The target is an SCP2 domain-containing protein from Pseudomonadota.

Target sequence: MTLPLETLKERAAGDALLARFALDFDCALLIGDGDTDWLVRITRGEVVQVTKGPFIMPKTDLRLRAASDTWSKFLAPVPPPGYHDLLALRRFRRIQIEGDIQLMSAYLFYLKRLFALLRA

Starting nanobody, numbered sequentially along the chain: QVQLVESGGGLVQVGGSLRLSCVVSGSTIEDAIMGWYRQAPGKRREMVADILSDDWTVYAGSVKGRFTISRDNAKKTSYLQMNNVKPEDTGVYYCRLQGEDVYWGQGTQVTVSS

This is the structural model for those sequences.
């Protein structure tokens, strides 16, 4: 099961919680879904572009990579224990989080809301 | 109504130590990210430290090894222990709560003198 990232820009548009969390959030976010990379560009808290890979040396601020099975469990309506939250995925080494960790911590609730929109 | 009140700021000599506290009212903090940010005159507000809900700590490179963020969920309080302070640590220090929304304190001045 692949992430429904193609629709993310539309799902995020006008979302009130994203706006509350991210007045100044700028991020070139790479999401790795198994062997498929996606680049999500966020400017001042808006998702302005979503592009499917492959990419050659993309400029990214933050990279979140996991197996497709991990993403499927994480995005399930009722995730299994240990798959319900990004920090749980990290703690159990089910996701690689690389790049600007300070940026990730500053906007973690923005990122949590972003993934919640993919569940809908 | 969620409110964040910082205390512990003031004048500190280079190489000295200072402990900042942030008391939260109107919310619990155990599921939130507590953070400390600072702003020097003429500079942008910058992240200093965050402590995530699972107690993972993240620090700016300029303070790593010198500052320690901690929290006491029962007291609804976040702390920033500032050791071996430098002139560049001078600024207004803001407490930040990231939870159901983002909340800021009004700030406390820290001035490092030689």
């Amino acid at each position: 099961m692949t992430l429904p990232l193609e629709t993310l820009k539309e799902r995020a548009a006008g979302d009130a919680l994203l706006a509350r969390f991210a007045l100044d959030f700028d991020c070139a976010l790479l999401i790795g879904d198994g062997d498929t990379d996606w680049l999500v560009r966020i400017t001042r808290g808006e998702v302005v572009q979503v592009t499917k890979g492959p990419f050659i040396m993309p400029k990214t601020d933050l990279r979140l990579r996991a197996a497709s099975d991990t993403w499927s469990k994480f995005l399930a309506p009722v995730p299994p224990p240990g798959y319900h939250d990004l920090l749980a995925l990290r703690r159990f080494r089910r996701i690689q989080i690389e790049g600007d960790i300070q940026l990730m911590s500053a906007y973690l609730f923005y990122l949590k809301r972003l993934f919640a929109l993919l569940r809908a | 109504q969620v409110q964040l009140v910082e205390s512990g700021g003031g004048l500190v000599q280079v190489g000295g130590s200072l402990r900042l506290s942030c008391v939260v009212s109107g919310s619990t903090i155990e599921d939130a990210i507590m953070g400390w940010y600072r702003q020097a005159p003429g500079k942008r507000r910058e992240m200093v430290a965050d402590i995530l809900s699972d107690d993972w700590t993240v620090y700016a490179g300029s303070v790593k090894g010198r500052f320690t963020i901690s929290r006491d969920n029962a007291k609804k309080t976040s702390y920033l222990q500032m050791n071996n302070v430098k002139p560049e640590d001078t600024g207004v220090y803001y407490c930040r709560l990231q939870g159901e929304d983002v909340y800021w304190g009004q700030g406390t001045q820290v001035t490092v003198s030689s």

All structures and binding effects here come from computation, not from experiment.

## Round 1: Positions 50, 58 and 101

The binder's Asp50 hydrogen-bonds to target Ser105, Val58 rests against target Ile101, Gln102 and Ser105, and Asp101 forms a salt bridge with target Arg20. What do Asp50Asn, Val58Met and Asp101Gln do together?

They are expected to hurt badly, and the binder can no longer be placed reliably. Lost charge or added bulk could be responsible, but no substitution can be singled out.

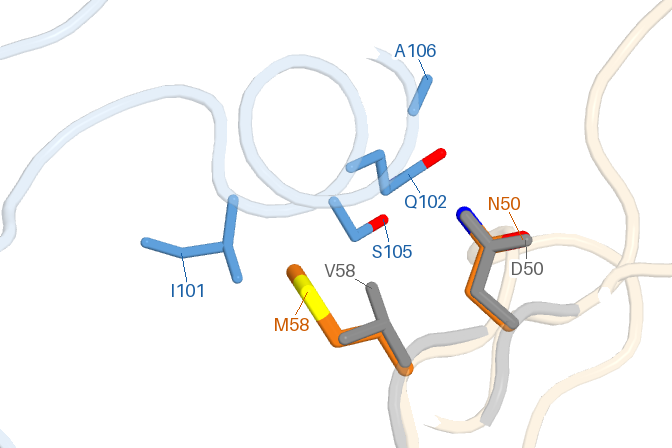
Val58Met and Asp50Asn are overlaid on the earlier pose, with old side chains gray, new ones orange, and target Ile101, Gln102, Ser105 and Ala106 blue. The close-ups each come from a single predicted structure, whose polar contacts are dashed; only those that persist from model to model count as bonds in the text.

## Round 2: Position 30

The binder's Glu30 has no lasting contact with the target. Does shortening it with Glu30Asp matter?

The substitution is expected to hurt. Asp30 makes no steady contact either, yet binder Arg96 and Gln98 lose hydrogen bonds to the backbone of target Ala106 and Ser105, respectively. The effect may be indirect.

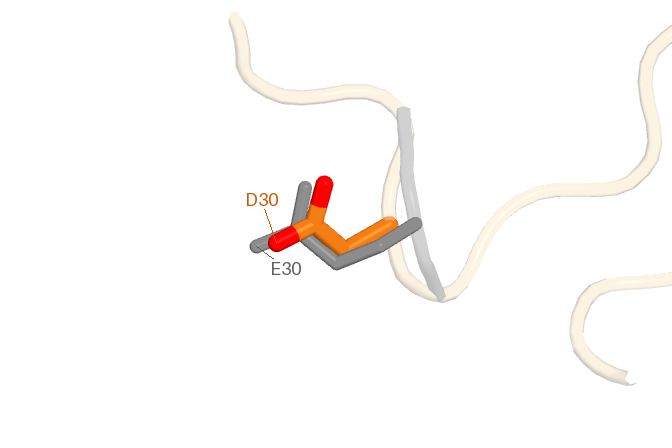
Glu30Asp is shown with the old binder overlaid on the new pose and no target residue nearby.

## Round 3: Position 99

Gly99, in the binder's CDR3 loop, grazes target Phe21 and Phe109. How does Gly99Pro fare?

It is expected to hurt severely, and no dependable pose emerges. Proline restricts the backbone, so the loop may need a conformation that glycine allows.

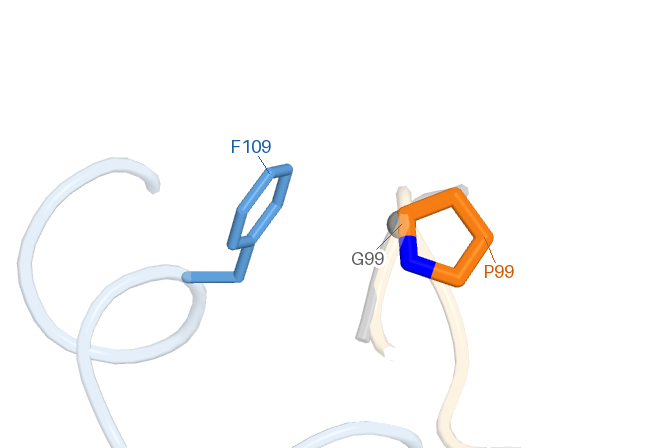
Gly99Pro is overlaid on the earlier pose beside target Phe109.

## Round 4: Position 32

Ala32, in the binder's CDR1, makes no steady contact with the target. What follows from Ala32Leu?

This is expected to help, and the variant replaces the start as the best design so far. Leu32 reaches target Phe109, probably covering a hydrophobic ring that alanine is too short to meet. Binder Leu52 and Arg96 also gain packing against target Ser105 and Ala106, respectively.

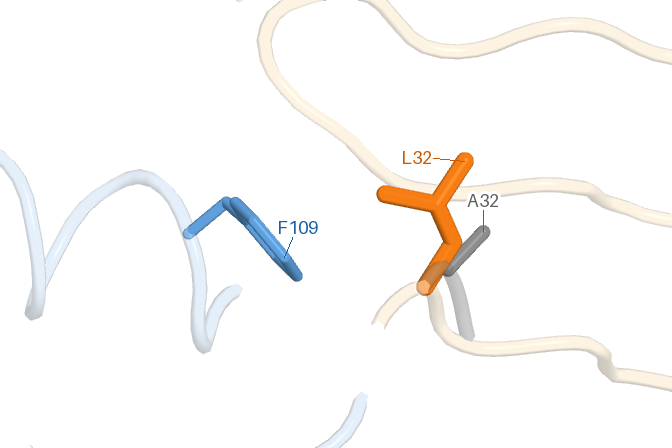
Ala32Leu is shown beside target Phe109.

## Round 5: Positions 32, 50 and 59

Binder Leu32 touches target Phe109, Asp50 bonds to target Ser105, and Tyr59 makes a backbone hydrogen bond with target Gln102. What happens with Leu32Gln, Asp50Pro and Tyr59His?

Together they are expected to hurt greatly, leaving the pose uncertain. A polar group beside the target's ring or a proline that cannot replace aspartate's hydrogen bond could each contribute.

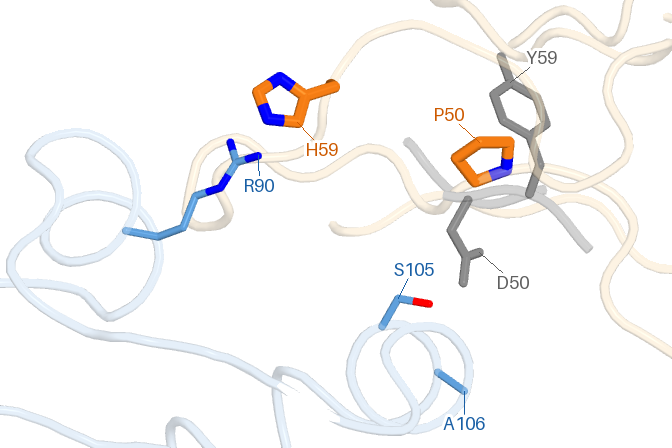
Asp50Pro and Tyr59His are overlaid on the earlier pose near target Arg90, Ser105 and Ala106.

## Round 6: Position 30 again

With Leu32 in place, the binder's Glu30 still lacks a steady partner. What does Glu30Asp do now?

It is expected to make little difference and is not kept. Asp30 stays out of contact, while binder Arg96 loses its packing against target Ala106. The earlier penalty apparently depends on the surrounding sequence.

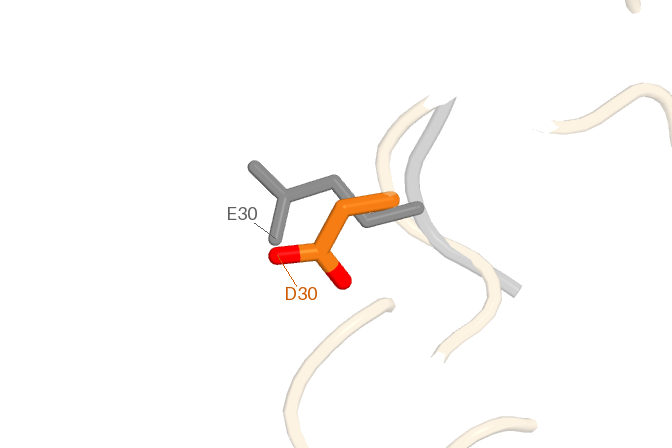
Glu30Asp is shown with no target residue close enough to draw.

## Round 7: Position 50

Asp50, in the binder's CDR2, both presses against and hydrogen-bonds to target Ser105. What is the effect of Asp50Ser alone?

The exchange is expected to hurt a great deal. Ser50 only brushes target Ser105, and binder Leu52 loses target Leu108, although binder Trp56 gains target Ile101. Serine is probably too short to stand in for the carboxylate.

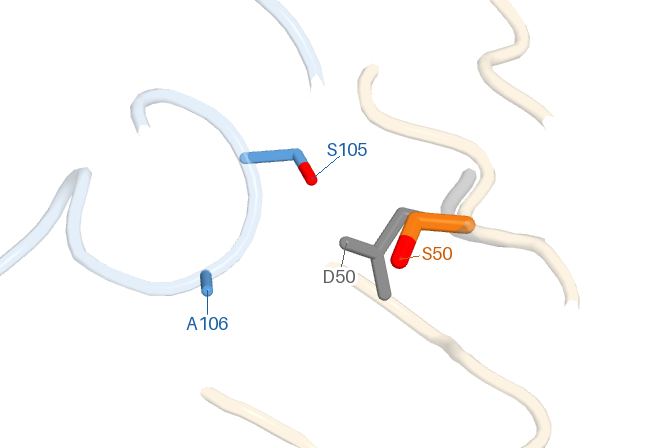
Asp50Ser is shown with target Ser105 and Ala106.

## Round 8: Position 96

Arg96, in the binder's CDR3, lies against target Ala106 and hydrogen-bonds to its backbone. How does Arg96Leu compare?

Leucine is expected to hurt sharply, and no trustworthy pose remains. Its side chain cannot donate a hydrogen bond, which suggests that arginine's polar tip matters here.

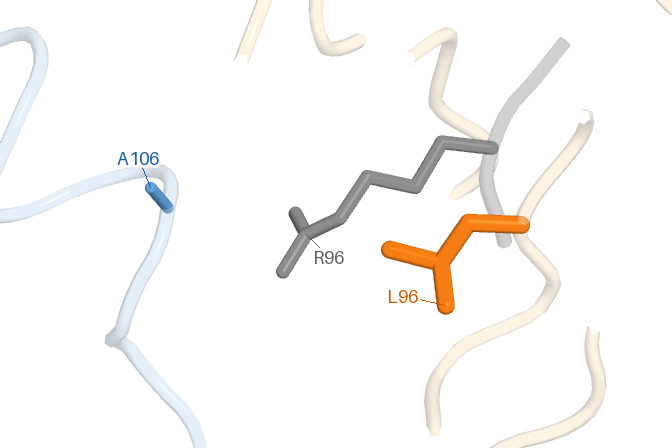
Arg96Leu is shown beside target Ala106.

## Round 9: Positions 30, 101 and 102

Binder Glu30 has no steady contact, Asp101 pairs with target Arg20, and Val102 sits against target Phe21. What comes of Glu30Asp, Asp101Arg and Val102Ile?

The combination is expected to help, and all three enter the best design so far. Asp30 remains out of contact, Arg101 lies against target Arg20 despite their like charges, and Ile102 only skims target Phe21. These contacts hardly explain the gain. It may arise elsewhere, as binder Asp54 gains a salt bridge to target Arg90 and binder Trp56 regains target Ile101. No single substitution can take the credit.

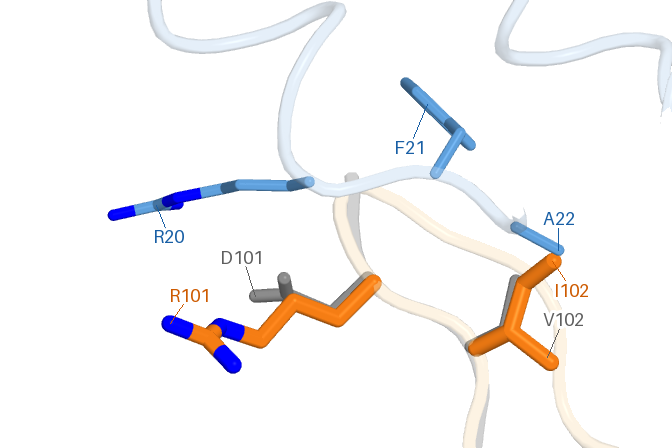
Asp101Arg and Val102Ile are shown with target Arg20, Phe21 and Ala22.

## Round 10: Position 31

The binder's Asp31, in CDR1, lightly touches target Phe109. What does Asp31Leu bring?

It is expected to hurt considerably, with no reliable placement of the binder. So faint a contact does not explain this, though aspartate might support the loop's shape.

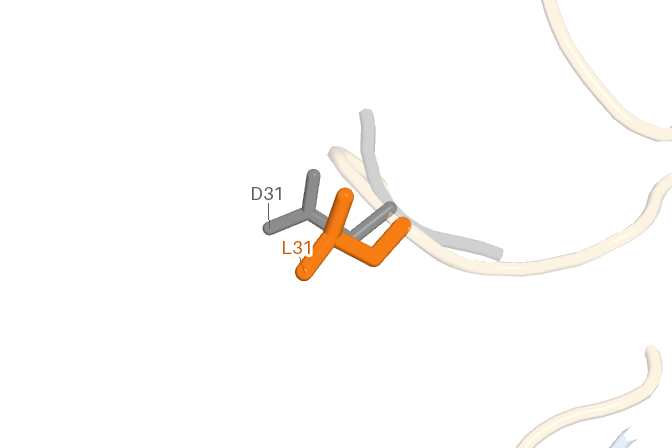
Asp31Leu is overlaid on the earlier pose, with no target residue in range.

## Round 11: Position 33

Ile33, also in the binder's CDR1, nestles against target Leu108 and Phe109. Where does Ile33Pro lead?

Proline is expected to hurt. It merely grazes target Leu108 and Lys112. Despite some new contacts elsewhere, binder Leu32 loses target Phe109, Asp54 loses its salt bridge, and Gln98 loses its bond to target Ala106. Isoleucine probably helps seat the surrounding interface.

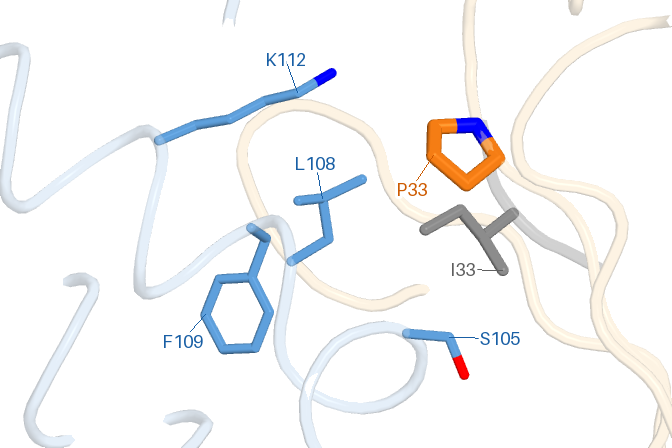
Ile33Pro is shown with target Ser105, Leu108, Phe109 and Lys112.

## Round 12: Position 53

Ser53, in the binder's CDR2, just reaches target Leu87. What results from Ser53Arg?

The substitution is expected to hurt markedly. Arg53 meets target Leu87 and forms a salt bridge with target Asp85, but it also approaches the positive target Lys112, and binder Asp54 loses its bridge to target Arg90. Those costs seem to outweigh the new pairing.

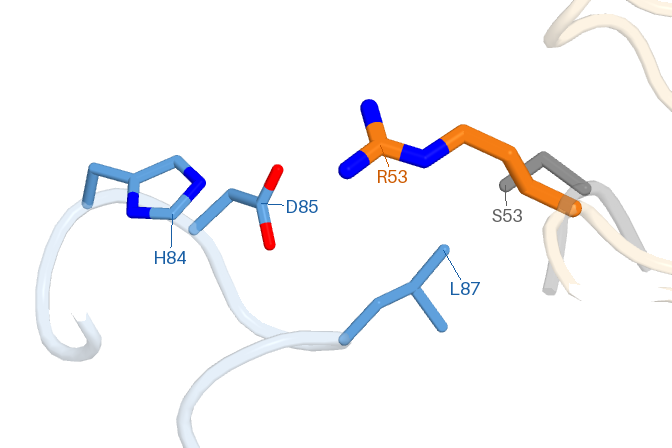
Ser53Arg is shown with target His84, Asp85 and Leu87.

## Round 13: Position 33 again

Binder Ile33 still rests on target Leu108 and Phe109. How does a swap to its isomer, Ile33Leu, turn out?

It is expected to hurt badly, and the pose becomes uncertain. Since leucine is similarly hydrophobic and proline also falls short, the site likely favors isoleucine's particular branched shape.

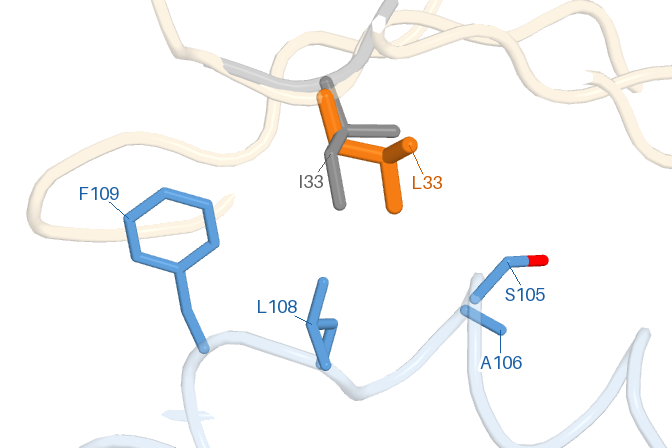
Ile33Leu is overlaid on the earlier pose near target Ser105, Ala106, Leu108 and Phe109.

## Round 14: Positions 31, 32 and 52

Binder Asp31 brushes target Phe109, Leu32 leans on that same ring, and Leu52 contacts target Leu87 and Leu108. What do Asp31Ser, Leu32Thr and Leu52Phe do?

This set is expected to hurt severely and yields no convincing pose. Threonine may give up hydrophobic contact and phenylalanine may crowd its site, but their effects cannot be separated from each other or from serine's.

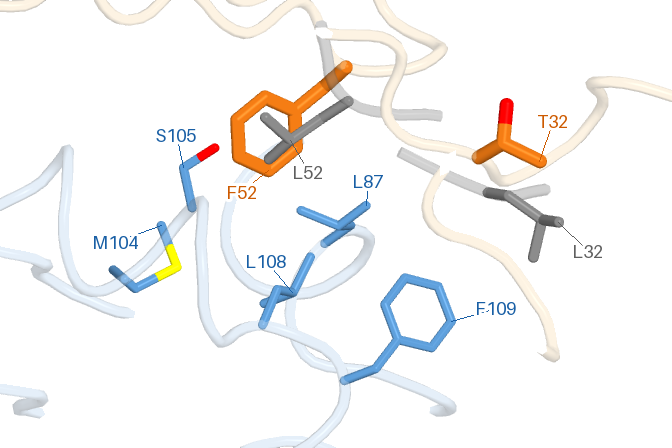
Leu52Phe and Leu32Thr are shown with target Leu87, Met104, Ser105, Leu108 and Phe109.

## Round 15: Position 56

Trp56, in the binder's CDR2, spans target Leu87, Arg90, Ile101 and Met104. What is the outcome of Trp56Gly?

Removing the side chain is expected to hurt greatly. Gly56 holds no steady contact, so the loss of tryptophan's broad packing surface is the likely cause.

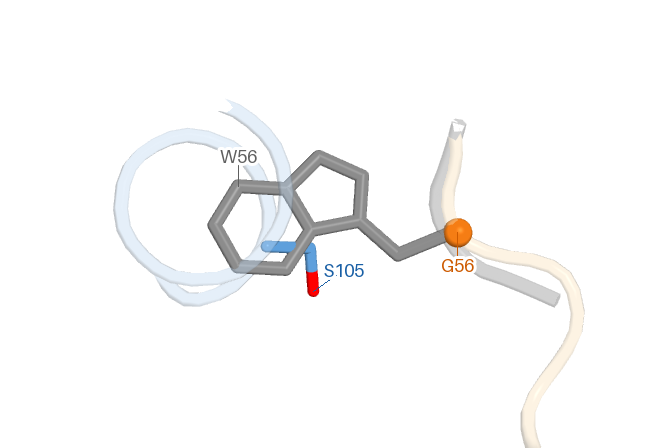
Trp56Gly is shown near target Ser105, with the old binder overlaid on the new pose.

## Round 16: Position 52

The binder's Leu52, in CDR2, lies against target Leu87 and Leu108. How does Leu52Met fare?

Methionine is expected to help and is kept. Met52 retains target Leu87 and touches target Ser105 in place of Leu108, while binder Trp56 loses target Met104. A flexible, unbranched chain may simply fit this space better.

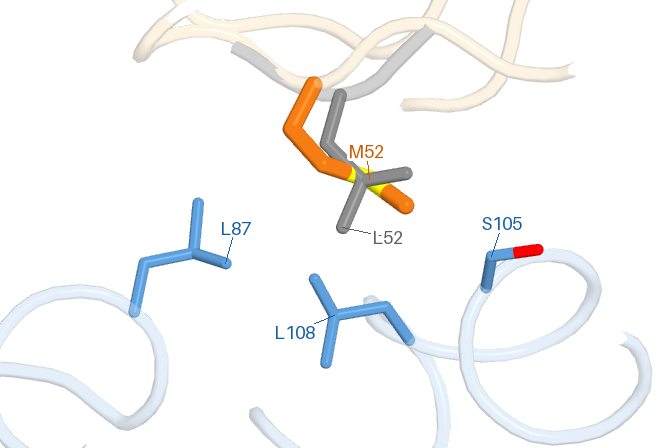
Leu52Met is shown with target Leu87, Ser105 and Leu108.

## What this target wants

The best design overall carries Glu30Asp, Ala32Leu, Leu52Met, Asp101Arg and Val102Ile. Together they are expected to help greatly relative to the start, and the interface is predicted with confidence.

Final sequence: QVQLVESGGGLVQVGGSLRLSCVVSGSTIDDLIMGWYRQAPGKRREMVADIMSDDWTVYAGSVKGRFTISRDNAKKTSYLQMNNVKPEDTGVYYCRLQGERIYWGQGTQVTVSS

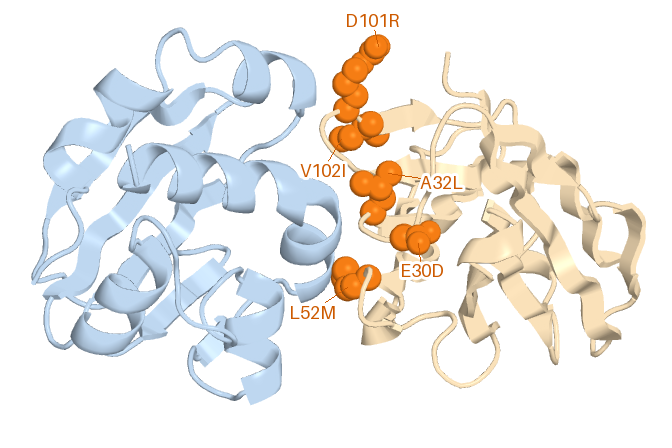
The final complex shows the target in pale blue and the binder in pale orange, with side chains that differ from the start as orange spheres.

The predictions favor well-fitted hydrophobic side chains against the target's helices: leucine at binder position 32 for target Phe109, isoleucine at 33 for target Leu108 and Phe109, methionine at 52 for target Leu87 and Ser105, and tryptophan at 56 across target Leu87, Arg90 and Ile101.

They also favor keeping the polar anchors, binder Asp50 for target Ser105 and binder Arg96 for the backbone of target Ala106. Binder Gln98 bonds to the neighboring target backbone and binder Asp54 pairs with target Arg90, though neither is tested by substitution. A salt bridge to target Arg20 appears dispensable.

On the binder, the predictions argue against proline at 33 or 99, leucine at 31, 33 or 96, arginine at 53, and smaller side chains at 50 or 56.